The starting design is a 94-residue minibinder that lays two helices against the glutathione-regulated potassium-efflux system protein KefC from Dehalobacterium formicoaceticum.

Target sequence: MKLFEKKKTDYTVIIGCGRFGSSLANALCNGGGVVLVIDRNNDAFSKIVAPSLYLGFTTLIGDATDIDVLREAQVEKATAVIVATNNDNTNIMIAQIVKELFKKERVIAKLNDTERECVYRKLGIDTISPAALFVKESCSWLSGAQEAVDV

Starting binder sequence: DEDEEDEDEEDEEEEEELIKEIKKVIKKIIKLAELYNKAKKKKRRRRDDEDEEELEEELEKIEKEWKEYRREFDRLLDKLFKKGNENKEEKEED

The predicted pose of the binder on its target:
């Protein structure tokens, strides 16, 4: 049975190869998707396990606030763009450029400082907050304690 | 009280103006990037020393202006964030 058929030609651009960006890249590569990761620092790519063995994975050294870097990444062909640097202002700028110049609608940013969520929202940028996800999952686990599955 | 509603409307108008300004800066950054690419293509086709120097000066001028707008973008984002915090502090202390 082929229960886990992937969408053909998914192309994800991940901007920032920190702990979250590299972990996401590893997960997507394991799922068989095409992934490009952008980071200013070549050393950051060492967090991605066995990148030379997976042909659907590419790295690009550059500053993604530079439009030529985004052009080289062919961002307009991406099915999704994930902006995951450790700087909220950088994430906001990149997300705005991707939306305005490359007409990409599937853009989401990692929210670093929870107080800055309002700035992203007012600019129409969707976010994922690791802290909010932890709280949501923790509350869900607490509510489902009677349903807990022990092994 | 109606005075409290007027203050909320004024704050929303200020935020909308900042948001409009931020989006203007993004459009200018994009426009400057396009001008830079055009000038770069011209330089590739030219071989005269004087023309090449003029094109290098044009590229440097565009890049400098581009960087100034990037700095303005950061200032406007911080303004939008800081404005909200200052309003909270003033209300809380008063």
């Amino acid at each position: 049975m082929k229960l886990f058929e992937k969408k053909k030609t998914d192309y994800t651009v991940i901007i920032g190869c920190g702990r979250f960006g590299s972990s996401l890249a590893n997960a997507l590569c394991n799922g068989g998707g095409v992934v490009l990761v952008i980071d200013r620092n070549n050393d950051a790519f060492s967090k991605i396990v066995a990148p030379s063995l997976y042909l659907g994975f590419t790295t690009l050294i550059g500053d993604a606030t530079d439009i030529d870097v985004l052009r080289e990444a062919q961002v307009e062909k991406a099915t999704a763009v994930i902006v995951a640097t450790n700087n909220d202002n950088t994430n906001i700028m990149i997300a705005q450029i991707v939306k305005e110049l490359f007409k990409k609608e599937r853009v989401i940013a990692k929210l670093n400082d929870t107080e800055r969520e309002c700035v992203y929202r007012k600019l129409g940028i969707d976010t994922i907050s690791p802290a909010a996800l932890f709280v949501k999952e923790s509350c869900s686990w607490l509510s489902g304690a009677q349903e807990a599955v022990d092994v | 009280d109606e005075d409290e509603e007027d203050e909320d409307e004024e704050d929303e108008e200020e935020e909308e103006e900042l948001i409009k300004e931020i989006k203007k800066v993004i459009k200018k950054i994009i426009k400057l990037a396009e001008l830079y690419n055009k000038a770069k293509k011209k330089k590739r086709r030219r071989r005269d020393d004087e023309d090449e120097e003029e094109l290098e000066e044009e590229l440097e001028k565009i890049e400098k202006e581009w960087k100034e707008y990037r700095r303005e973008f950061d200032r406007l984002l911080d303004k939008l964030f800081k404005k909200g915090n200052e309003n909270k502090e003033e209300k809380e202390e008063d």

The binder's first helix presents E15, I19, I22, I26, I30 and A33 to a surface running from target K122 and L123, past Q96, E100 and L101, to I67. Its second helix sets R70, F73, L77, D78, L80 and F81 against target N89, I92, M93, E115, R116 and V119. All structures and changes in binding described here are computed, not measured.

Trial 1 makes the swap L77G in the binder's second helix, where the leucine rests against target N89 and I92. When it is introduced into the starting design, predicted binding declines sharply. The variant cannot be placed reliably on the target. Glycine probably leaves a cavity and also loosens the helix. The swap is dropped.

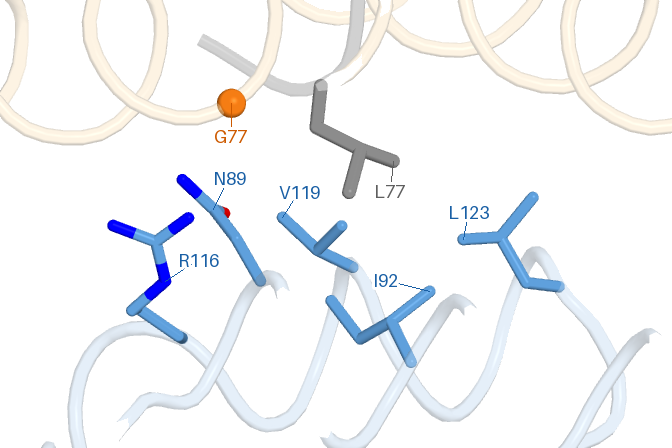
L77G beside target N89, I92 and V119, with the old side chain in gray, the new residue in orange and the target in blue. Here and below, any dashes link polar atoms that lie close in one sampled model; the text follows the consensus of the predictions, so the two can differ.

Trial 2 pairs I22M with K23R in the first helix. Binder I22 leans on target L123, while K23 only grazes target Q96 and L123. The variant is predicted to be a weaker binder than the starting design. M22 still meets L123, and R23 finds no lasting partner. Flexible methionine may fit less snugly than isoleucine, but the effects of the swaps cannot be separated, and neither is kept.

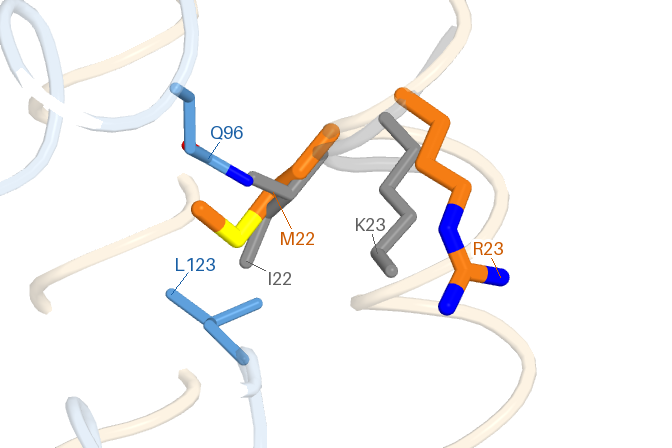
I22M and K23R with target Q96 and L123.

Trial 3 combines E15Q and L77M. Binder E15 lies against target K122 and forms a salt bridge with it, and L77 contacts target N89 and I92. For predicted binding, the pair is detrimental. Q15 retains just a hydrogen bond to K122, M77 trades I92 for target L123, and binder F73 now reaches N89. The lost charge pairing, the shifted packing or both could be responsible, and the starting design stays.

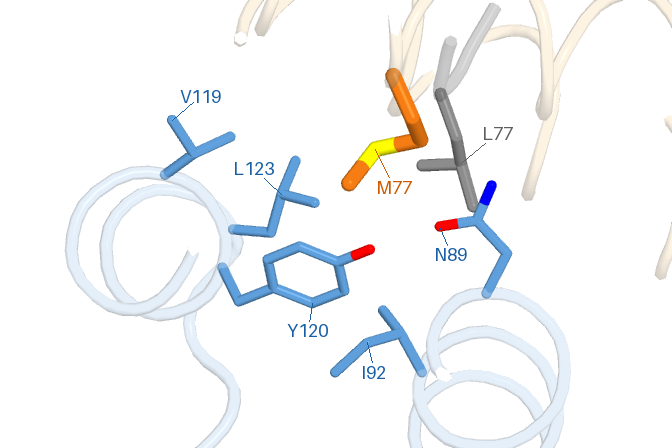
L77M with target N89, I92 and L123.

Trial 4 introduces D74E and L77N, replacing an aspartate that brushes target N89 and the leucine on N89 and I92. Predicted affinity falls far below that of the starting design, and no dependable bound arrangement emerges. A polar amide is plausibly a poor neighbor for I92, although the longer acid at position 74 may contribute. Both swaps are discarded.

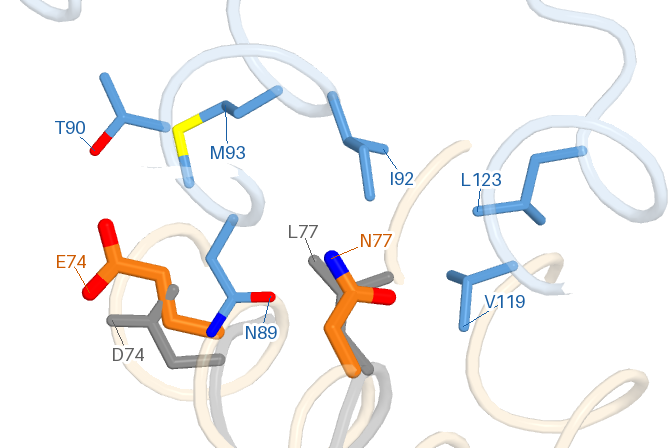
L77N and D74E with target N89, I92 and M93.

Trial 5 tests L77F, putting an aromatic ring where leucine meets target N89 and I92. The variant is expected to associate much less readily than the starting design, and is set aside. Its position on the target is uncertain, so no new contacts can be assigned. Phenylalanine is hydrophobic too, which suggests that this site selects for size and shape as well.

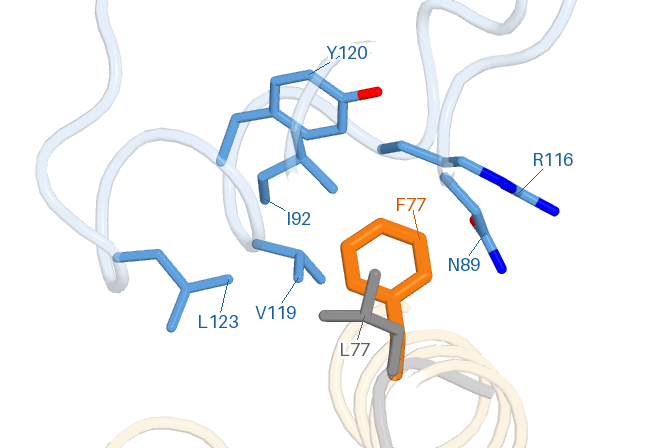
L77F with target N89, I92, V119 and Y120.

Trial 6 applies I26A to a first-helix residue that sits against target Q96. With this swap in the starting design, modelled binding declines. Alanine hardly reaches Q96, so the larger side chain probably supplies useful packing, even against a polar residue. Isoleucine is retained.

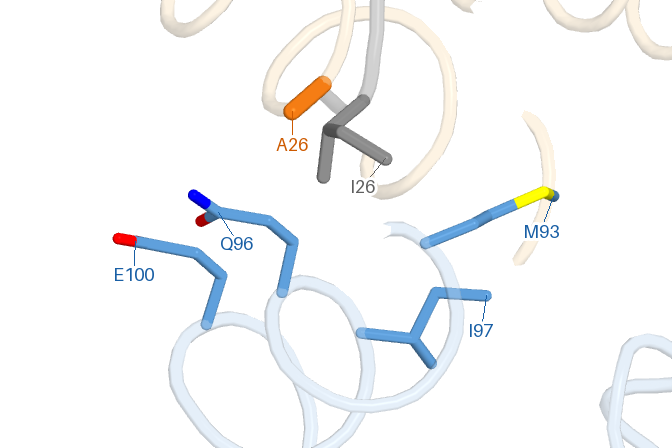
I26A with target M93, Q96 and E100.

Trial 7 makes I22L, exchanging the isoleucine on target L123 for its isomer. The resulting variant is predicted to be the weaker binder and is not kept. L22 makes only glancing contact with L123. Together with the methionine variant, this suggests that isoleucine's branching close to the backbone suits the spot.

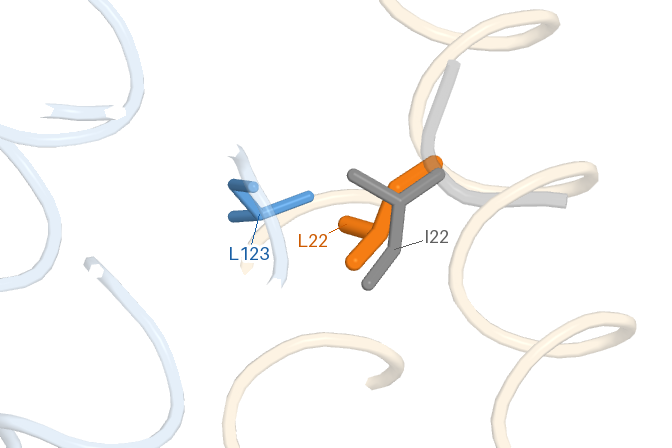
I22L with target L123.

Trial 8 joins K23I to L77F. The binder's lysine skims target Q96 and L123, and its leucine contacts N89 and I92. The combination is strongly detrimental to predicted binding and is rejected. No trustworthy complex is obtained, as with L77F alone, so the ring is a sufficient explanation and little is learned about I23.

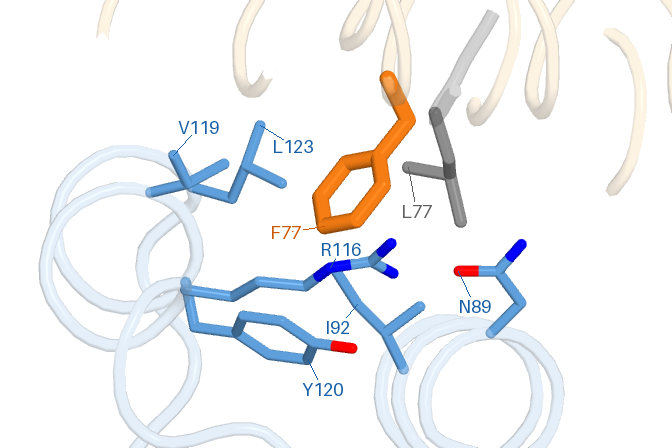
L77F, made alongside K23I, with target N89, I92 and V119.

Trial 9 couples K23G with L77F, removing the side chain at the edge of target Q96 and L123 and again replacing the leucine on N89 and I92. Computed affinity is greatly decreased relative to the starting design, which stays. The binding mode is again unresolved. Shrinking position 23 does not appear to make room for the ring.

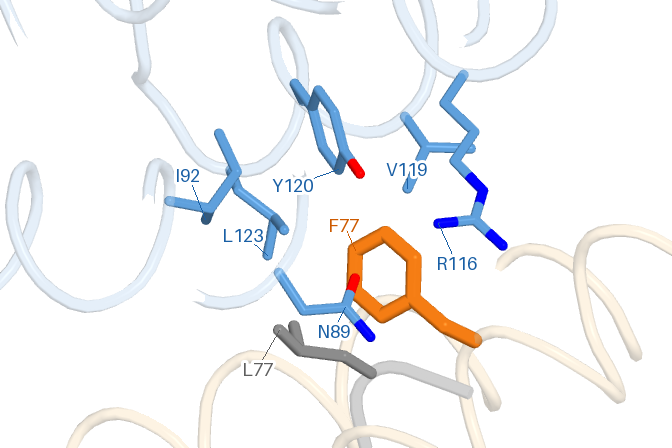
L77F, made alongside K23G, with target N89, I92 and L123.

Trial 10 makes F73H in the second helix, where the phenylalanine covers target I92 and M93. This variant is predicted to associate more readily than the starting design. H73 stays against M93 and adds a hydrogen bond to target Q96. Histidine likely suits this partly polar patch because it offers both a flat ring and nitrogens that can hydrogen bond. The variant becomes the best design so far.

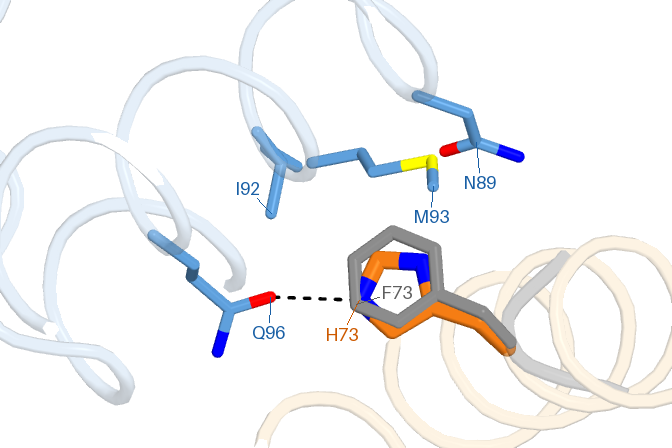
F73H with target I92, M93 and Q96.

Trial 11 places D3G in the loop at the binder's N-terminus, where the aspartate has no stable contact with the target. When it is added to the best design so far, predicted binding holds steady. G3 is likewise uninvolved. A salt bridge appears elsewhere, between binder E34 and target R71, without evident benefit, and the swap is not carried forward.

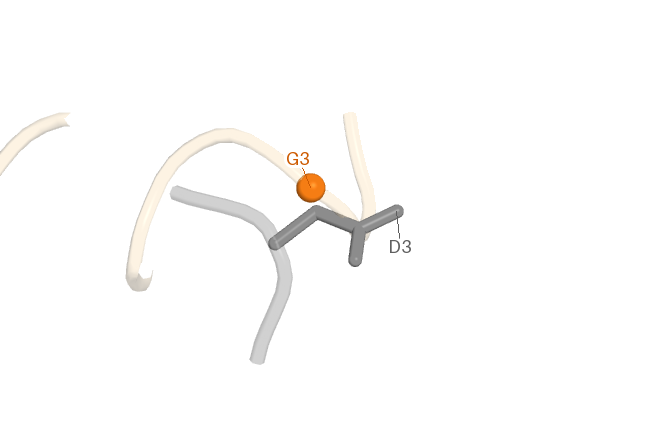
D3G, with no target residue near enough to be drawn.

Trial 12 brings together R70Q and G84L in the second helix. In the best design so far, R70 hydrogen bonds to target T65 and lies along T65 and M93, while G84 scarcely meets target K122. The variant is predicted to be the stronger binder. Q70 preserves the hydrogen bond and the M93 contact, and L84 nestles against target C118, V119 and K122. Elsewhere, binder I30 gains target I67, while binder E15 and L80 lose their packing against K122 and V119, respectively. Newly buried hydrophobic surface at position 84 is a plausible cause, though this trial alone cannot assign credit. Both swaps enter the best design so far.

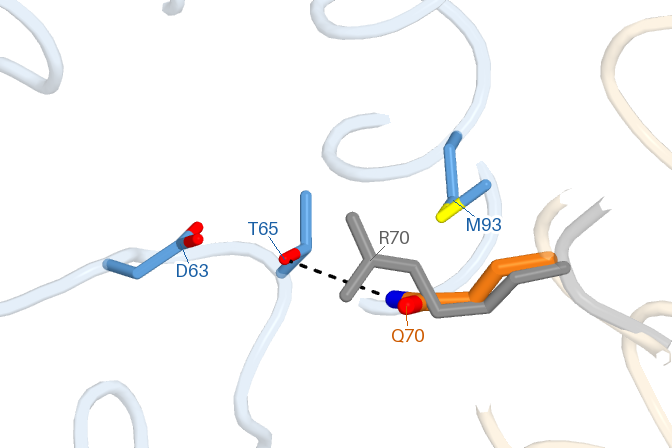
R70Q, made alongside G84L, with target D63, T65 and M93.

Trial 13 makes E16D and K23N, at first-helix positions that have no persistent target contact in the best design so far. As far as predicted binding goes, the pair is neutral. D16 remains free, N23 hydrogen bonds to target Q96, and binder I26 picks up target E100. A bond at the rim may do little more than replace one to water. Neither swap is adopted.

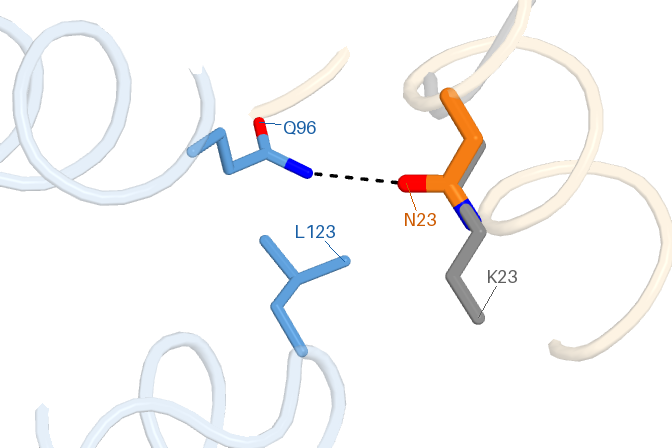
K23N, made alongside E16D, with target Q96 and L123.

Trial 14 tests E34L, at a binder glutamate that lightly touches target R71 and L101. Modelled affinity roughly matches that of the best design so far. L34 merely brushes R71, binder I30 gains target I97, and binder W66 loses target D66. The leucine seems too peripheral to be buried, so glutamate stays.

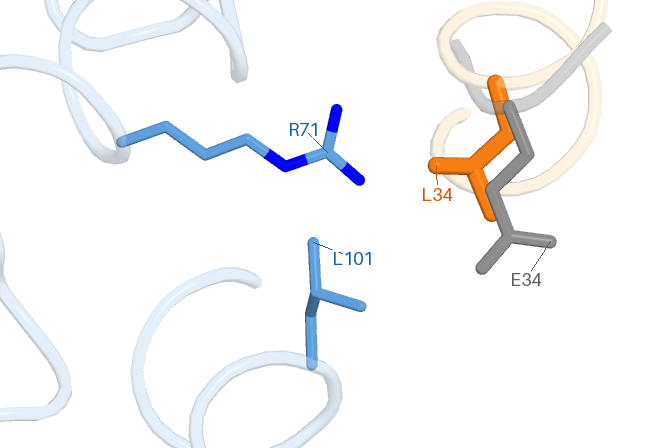
E34L with target R71 and L101.

Trial 15 makes the reversion Q70R, where the glutamine hydrogen bonds to target T65 and rests on M93. The variant is expected to associate about as readily as the best design so far. R70 keeps both interactions, lies along T65 and adds a salt bridge to target D63, which may be too exposed to pay off. Because the two residues perform alike with L84 present, G84L probably accounts for the gain in trial 12. Q70 is retained.

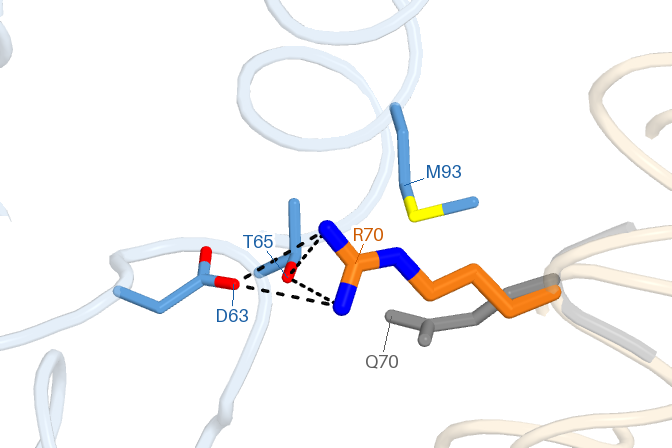
Q70R with target D63, T65 and M93.

Trial 16 applies D51N to a second-helix residue with no regular target contact. On its introduction into the best design so far, predicted binding is essentially unchanged. N51 also stays clear of the target, which probably explains the indifference. Binder I26 gains target E100 and Q70 loses its hydrogen bond to target T65, with no apparent net effect. The swap is left out.

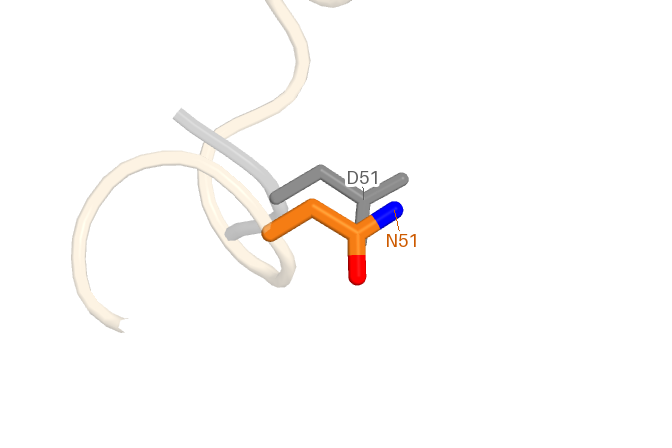
D51N, with no target residue in range to be drawn.

The best design overall is that of trial 12, carrying R70Q, F73H and G84L. It is predicted to bind far better than the starting design, and its interface is modelled with confidence.

Final binder sequence: DEDEEDEDEEDEEEEEELIKEIKKVIKKIIKLAELYNKAKKKKRRRRDDEDEEELEEELEKIEKEWKEYQREHDRLLDKLFKKLNENKEEKEED

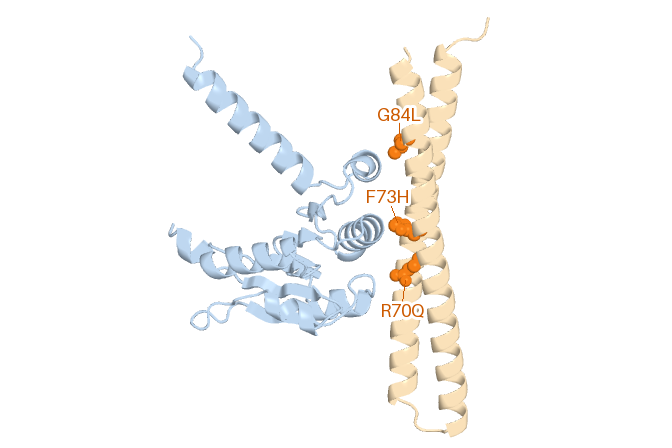
The final complex, with the target in pale blue, the binder in pale orange and the side chains that differ from the start as orange spheres.

Against this target, the predictions favor closely fitted aliphatic side chains with a well-placed polar ring. Binder position 77 is best as leucine, on target N89 and I92, and every variant with glycine, asparagine, methionine or phenylalanine there fares worse, although asparagine and methionine appear only with other swaps. Isoleucine is preferred at 22, against target L123, and at 26, against Q96. Histidine at 73 combines packing on I92 and M93 with a hydrogen bond to Q96, and leucine at 84 appears to extend the interface usefully over C118, V119 and K122. Position 70 accepts glutamine or arginine beside T65 and M93.

Binder I19, I30 and F81 also pack against the target, and E15, K40 and D78 form salt bridges with target K122, D68 and R116, but none of these is tested on its own. The predictions argue against shrinking or reshaping the fitted residues at 22, 26 and 77, and show little return from extra polar contacts at the rim or swaps far from the interface.